# Substitutions in a minibinder against a pyridoxamine 5'-phosphate oxidase domain protein

The target is an Actinomycetota protein with a putative pyridoxamine 5'-phosphate oxidase domain.

Target sequence: MSVRIDPTQVAGAVARRPFAYVITVSSDDGPHVRAVVAQWLGESFVARVGRRTTNNVEETGTATIVWPPLSVGERRHEYDDHTVIADCSAKCRDNGDSHELTAKPKGAVWHRPAK

Starting minibinder, 75 residues: EEIEFAAVLVRLDEDGEIETAYLFIRTEDSVQLFPVEVEPLEDPDTGEVTFEYGGREYSATIVFEDDDAVVRLVR

The two are predicted to dock like this:
């Protein structure tokens, strides 16, 4: 079950979430997943990623970011048991051994998993 | 409705063991996320997830490379 989040409100929605997953796809390989700490800077999330994420983003210009629910003991509010899923336009910078993802949310939802 | 892709989202503990795992399913019209158990295989860098979607059974092989995961869906 999914409830829409306005893209401009995603940063507030995930402010208490300590980490996220970046999912990227390519035409040749299956999906690739990397756990990240995503920081909101202006109008985009920024995160450190690796070579596979960078290559996939260079091919597609997109990424999906998933913030899992808060742990049961940390839940205080109505949507704390929901996952946040954001579809983003994305780009990466290559600084030698480190890569930086910049991902701008284009659409997002509160998602409550089925049992 | 056909799966465009599926991914497994894992969190490891400090010993490198899977602490939690979720199955992410994307179709043309939707996304869904389920808690899931990853079955270890003989190769320590691989695991398997089986699931049902749309009346069909699927399996996915997860290959861990460094700190990332690559998922290959097999029916």
């Amino acid at each position: 079950m999914s409830v829409r989040i306005d893209p401009t409100q995603v940063a507030g929605a995930v402010a208490r979430r300590p980490f996220a997953y970046v999912i990227t796809v390519s035409s040749d390989d299956g999906p690739h997943v990397r756990a990240v700490v995503a920081q909101w800077l202006g109008e985009s999330f920024v995160a450190r990623v690796g070579r596979r994420t960078t290559n996939n983003v260079e091919e597609t210009g997109t990424a999906t970011i998933v913030w899992p629910p808060l742990s049961v003991g940390e839940r205080r509010h109505e949507y704390d048991d929901h996952t946040v899923i954001a579809d983003c336009s994305a780009k990466c910078r290559d600084n030698g051994d480190s890569h930086e993802l910049t991902a701008k949310p284009k659409g997002a939802v509160w998602h409550r998993p089925a049992k | 409705e056909e799966i465009e892709f599926a991914a497994v989202l894992v969190r490891l503990d400090e010993d490198g063991e899977i602490e939690t795992a979720y199955l992410f399913i994307r179709t043309e019209d939707s996304v869904q996320l389920f808690p899931v158990e990853v079955e270890p295989l003989e190769d320590p860098d691989t695991g398997e997830v089986t699931f049902e979607y749309g009346g069909r059974e699927y399996s996915a092989t997860i290959v861990f490379e460094d700190d990332d995961a690559v998922v290959r869906l097999v029916r």

The site centres on a largely nonpolar sheet surface, including target Y21, I23, V33, V66 and I85, which binder F5, L9 and F24 cover. The binder's last strand pairs with the backbone of target P31 and V33, and nearby acidic side chains meet target R34 and R52. Its third strand runs past target T83, H111 and A114.

All structures are computer models, and all outcomes are predictions drawn from them, not measurements. Each variant is built on and compared with the reference, the best design so far.

## F5→I + L9→F + F34→Y

The variant F5→I + L9→F + F34→Y scores far below the starting design. In the reference, binder F5 lies against target I23, V25 and P31, binder L9 sits among target Y21, I23, V33 and V66, and binder F34 meets target A114. The variant cannot be placed reliably, and the three effects cannot be separated. The starting design remains the reference.

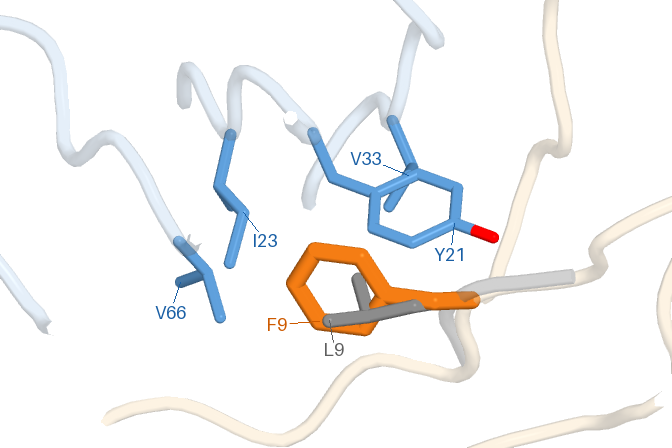
Binder L9→F, with the old side chain gray, the new one orange, and target Y21, I23, V33 and V66 blue. Dashes in these pictures mark polar contacts in a single prediction; the text follows the consensus of the predictions, so the two can differ.

## A69→V

With A69→V, predicted binding is essentially unchanged. This last-strand position hydrogen-bonds to target V33 through the backbone, which either residue can supply. Binder A7 loses contact with target P31, and the substitution is not kept.

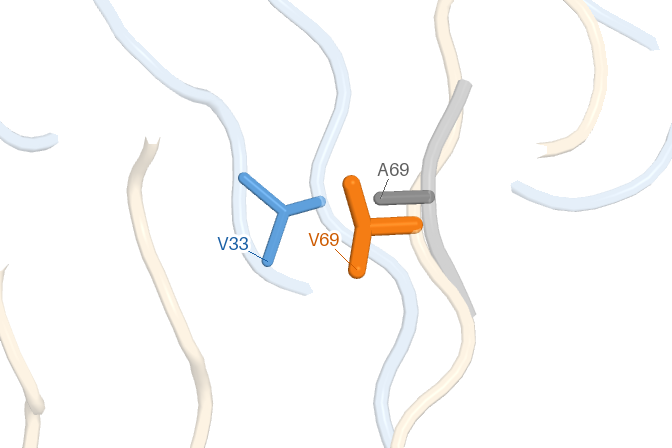
Binder A69→V beside target V33.

## F5→Y + V10→A

Together, F5→Y + V10→A outperform the reference in silico. Tyrosine preserves the aromatic contact with target I23, V25 and P31, while alanine, in a loop, retains the backbone hydrogen bond to target Y21. Binder V71 now rests against target P31, and binder L33 exchanges its hydrogen bond to target H111 for packing. Neither substitution can be credited alone, and both enter the reference.

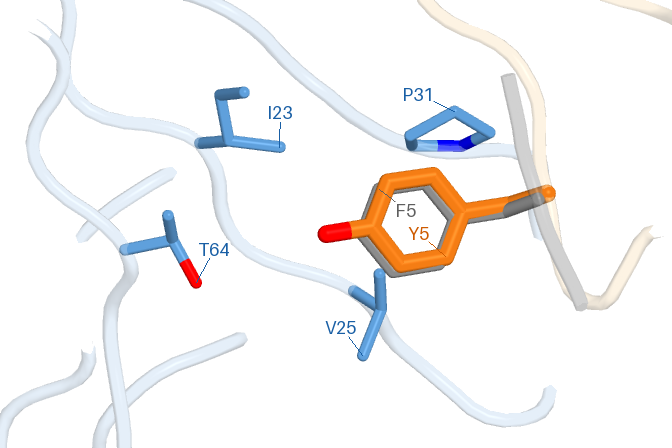
Binder F5→Y with target I23, V25, P31 and T64.

## R11→E

R11→E is predicted to be harmless. The loop arginine leans on target F19, whereas glutamate only grazes target F19 and Y21. Polar contacts appear elsewhere, including a salt bridge from binder R72 to target D29, but bring no net gain. The reference keeps arginine.

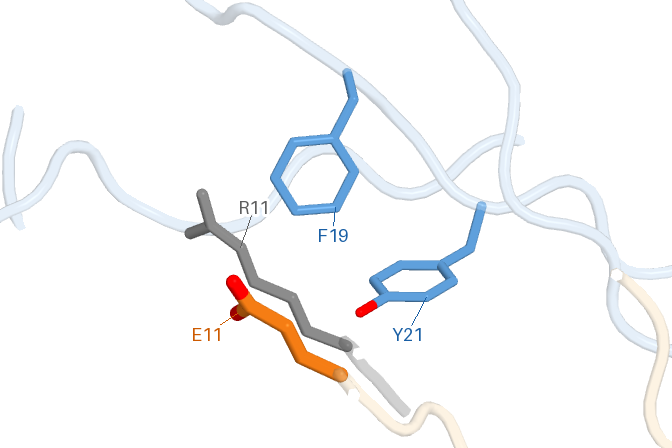
Binder R11→E near target F19 and Y21.

## L9→F

On its own, L9→F ranks far worse. Leucine on the first strand fits among target Y21, I23, V33 and V66, but phenylalanine yields no dependable arrangement of the complex. Both are hydrophobic, so the likely problem is the ring's size and rigidity. Leucine stays.

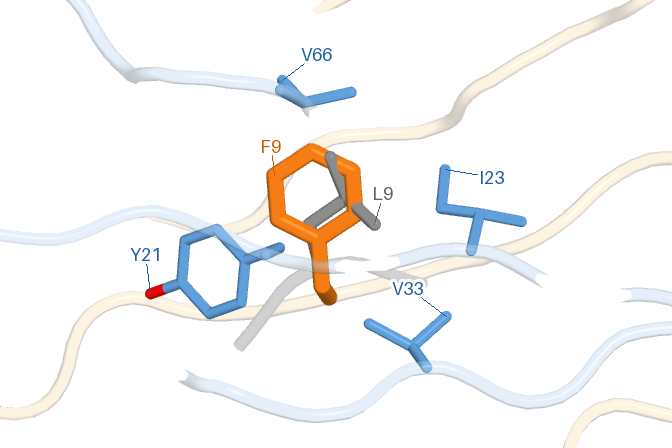
Binder L9→F among target Y21, I23, V33 and V66.

## Q32→T + E65→D

The pair Q32→T + E65→D scores above the reference and is carried forward. Binder position 32 only brushes target H111 before and after, and the shorter acid at 65 keeps the salt bridge to target R52. Binder R26 gains a hydrogen bond to target T64, and binder R72 a salt bridge to target D29. Both also appear with R11→E without benefit, so the contacts do not clearly explain the gain.

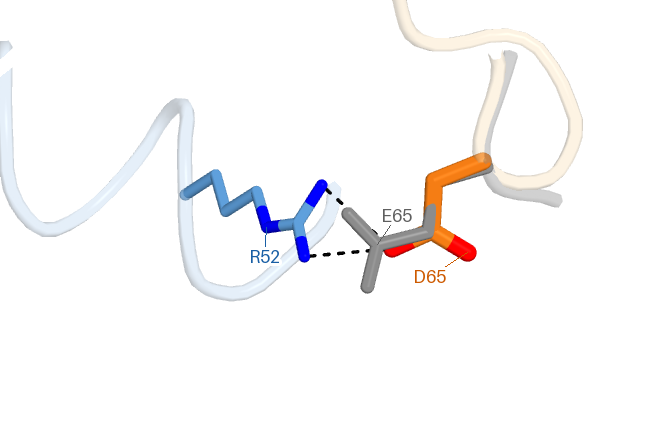
Binder E65→D beside target R52.

## V71→T

Predicted binding is greatly improved by V71→T, which joins the reference. Both residues form a backbone hydrogen bond with target P31. Threonine keeps valine's strand-favoring branched shape but has a hydroxyl, which may suit a partly exposed strand edge.

Elsewhere, binder R11, Y22 and L33 gain contact with target A35, P69 and P113, respectively. Hydrogen bonds to target Y21 and T64 disappear, as does binder L33's packing against target H111. The binder may be settling differently, though no single contact explains so large a gain.

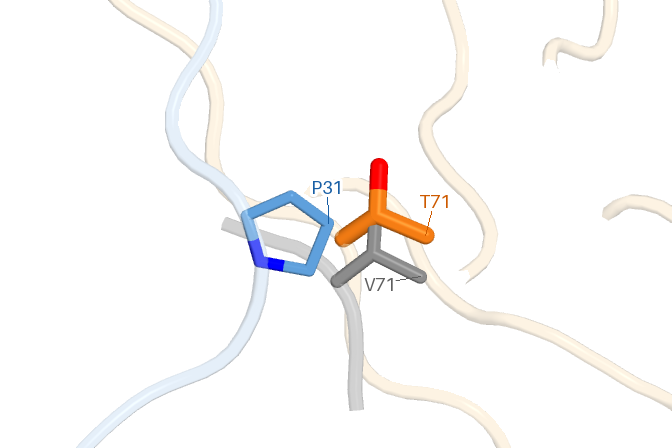
Binder V71→T beside target P31.

## L9→R + R26→F + V31→Q

The combination L9→R + R26→F + V31→Q is predicted to be very harmful. In the reference, binder L9 occupies the nonpolar patch, R26 forms a salt bridge with target D87, and the V31 backbone bonds to target H111. The variant has no trustworthy placement. Burying a charge and removing a salt bridge are both plausible causes, but neither is isolated. All three substitutions are dropped.

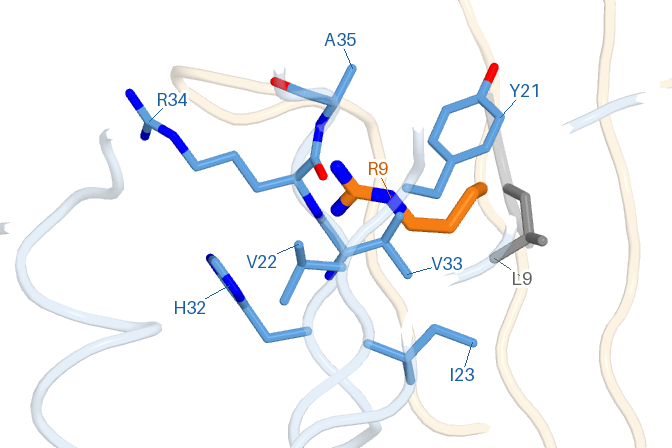
Binder L9→R, overlaid on the earlier design's pose, with nearby target residues including Y21, I23 and V33.

## T46→L + A69→V + V70→I

The variant T46→L + A69→V + V70→I ranks better and becomes the reference. Binder position 46 has no lasting target contact in either form, and position 69 keeps its backbone bond to target V33. Where binder V70 touches target G30, the larger isoleucine reaches target H32 and R52. Packing also shifts from target R34 to R52 for binder D68, and from target P113 to H111 for binder L33. Since A69→V alone is neutral in the starting design, V70→I is a plausible but unproven contributor.

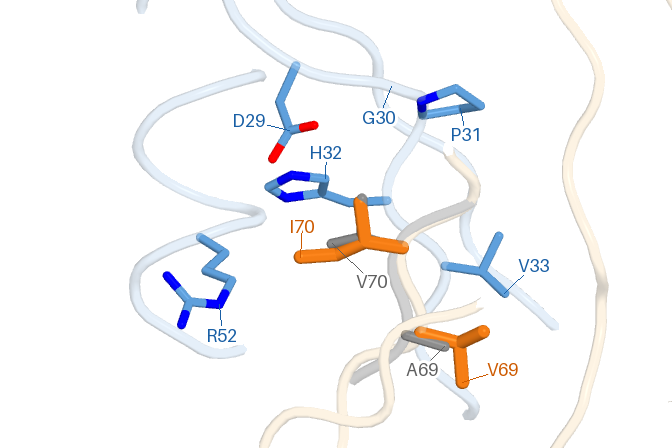
Binder V70→I and A69→V with target D29, G30, P31, H32, V33 and R52.

## R11→D + F24→W

With R11→D + F24→W, predicted binding is sharply reduced. Binder F24, on the second strand, spans target I23, V66 and I85, but tryptophan retains only I23. Aspartate gives up arginine's packing against target F19 and A35 and merely skims Y21 and A35. The earlier tolerance of an acid at binder position 11 points toward the bulky tryptophan, without isolating it. Neither is kept.

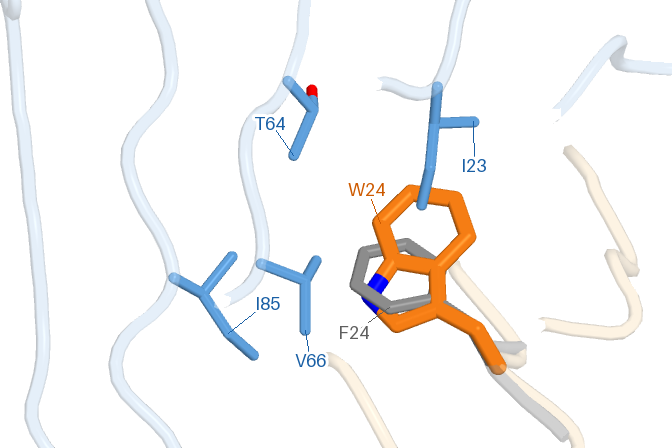
Binder F24→W with target I23, T64, V66 and I85.

## D67→E

D67→E scores about level with the reference. Either acid forms a salt bridge with target R34, perhaps because the binder loop accommodates the extra length. Aspartate is retained.

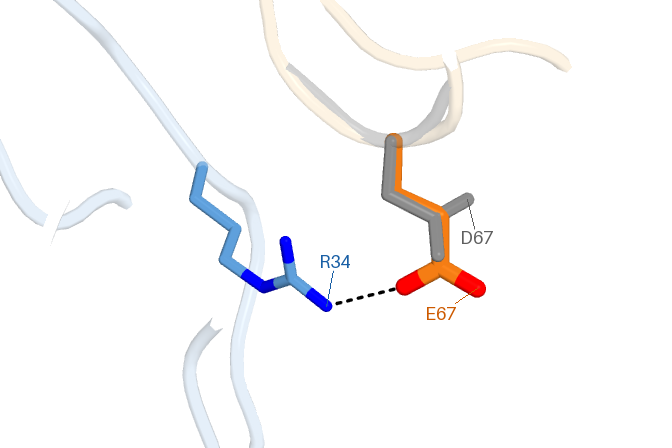
Binder D67→E beside target R34.

## L33→A

L33→A underperforms severely in silico. The third-strand leucine lies against target T83 and H111 while its backbone bonds to target A114. Alanine could offer the same backbone, yet no reliable complex emerges, suggesting that the larger side chain anchors this flank. The reference keeps leucine.

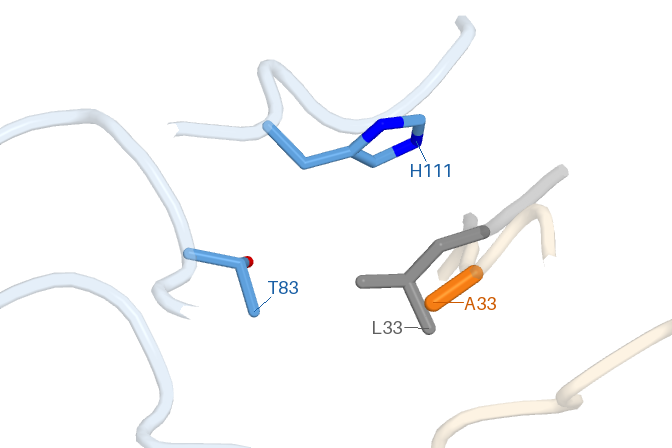
Binder L33→A, overlaid on the earlier design's pose, with target T83 and H111.

## R11→E in the current reference

In this background, R11→E leaves predicted binding about the same. Arginine contacts target F19 and A35, while glutamate keeps only A35. Neither the positive charge nor the contact with target F19 appears essential, and the reference is unchanged.

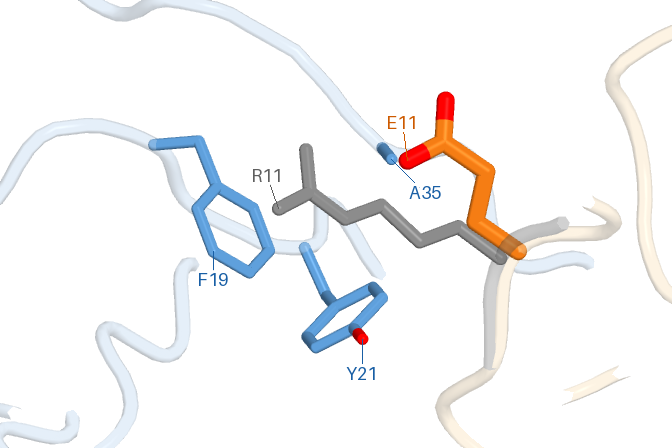
Binder R11→E with target F19, Y21 and A35.

## A7→Q + T32→N

The pair A7→Q + T32→N ranks far worse and is discarded. Binder A7 sits against target P31, whereas binder T32 has only glancing contact with target H111 and A114. The variant cannot be positioned with confidence. Glutamine may crowd a space suited to a methyl group, although asparagine could also weaken the third strand.

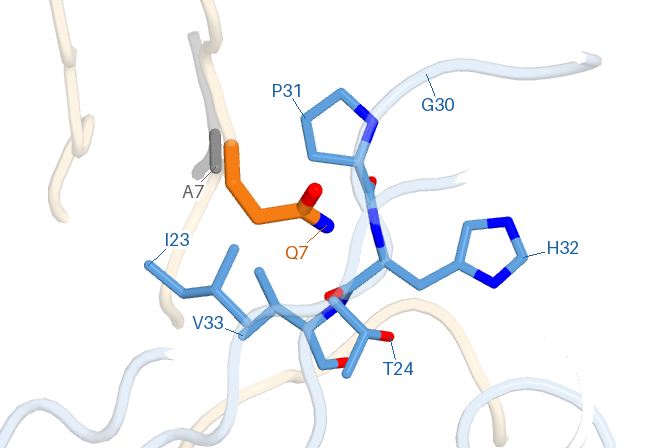
Binder A7→Q, overlaid on the earlier design's pose, with target I23, T24, G30, P31, H32 and V33.

## L23→I

The substitution L23→I is predicted to be harmless. Neither isomer at this second-strand position consistently touches the target. Binder L33 trades packing against target H111 for a backbone hydrogen bond, with no evident benefit, and the substitution is not adopted.

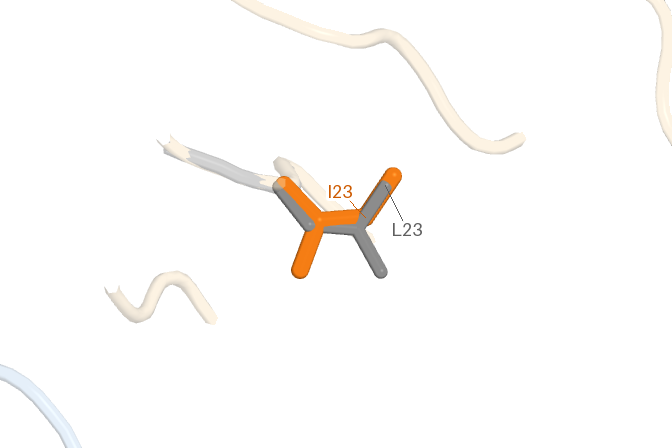
Binder L23→I, with no target residue close enough to be drawn.

## V31→A + D67→E

V31→A + D67→E ranks alongside the reference. Alanine loses most of valine's contact with target H111, while glutamate keeps the salt bridge to target R34 and also lies against it. Binder L33 shifts its packing to target P113 and hydrogen-bonds to target H111. The effects may be small or may cancel, and neither substitution is carried forward.

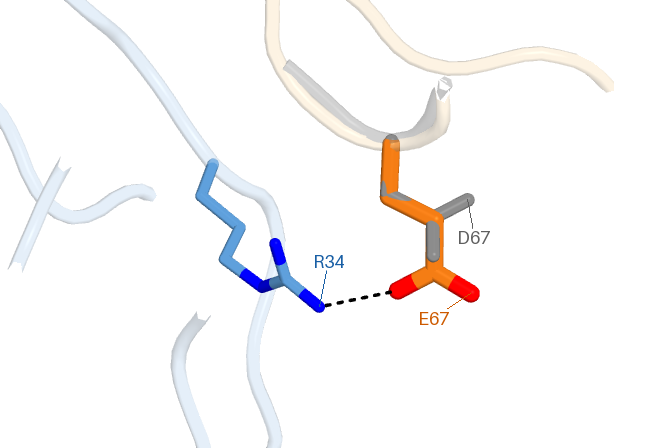
Binder D67→E next to target R34.

## The final design

The best design carries F5→Y + V10→A + Q32→T + T46→L + E65→D + A69→V + V70→I + V71→T. It ranks far better than the start, and its interface is predicted with confidence.

Final sequence: EEIEYAAVLARLDEDGEIETAYLFIRTEDSVTLFPVEVEPLEDPDLGEVTFEYGGREYSATIVFDDDDVITRLVR

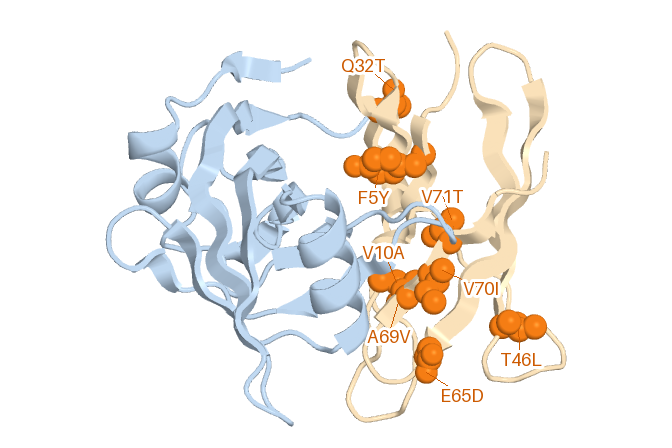
The final complex, with the target pale blue, the binder pale orange, and side chains that differ from the start as orange spheres.

## What this target wants from a binder

The predictions favor a closely fitted nonpolar face: an aromatic ring at binder position 5, alanine at 7, leucine at 9 and phenylalanine at 24, with leucine at 33 against target T83 and H111.

They also favor backbone pairing with target P31 and V33. Threonine at binder position 71 gives the clearest gain, while isoleucine at 70 is supported only in combination. Around this core, binder acids at 65, 67 and 68 complement target R52 and R34, and binder R26 and R72 complement target D87 and D29. Binder positions 11, 23, 67 and 69 tolerate the single substitutions tried.

The predictions argue most directly against phenylalanine at binder position 9 and alanine at 33. Combined variants suggest also avoiding a charge at 9 and larger side chains at 7 or 24.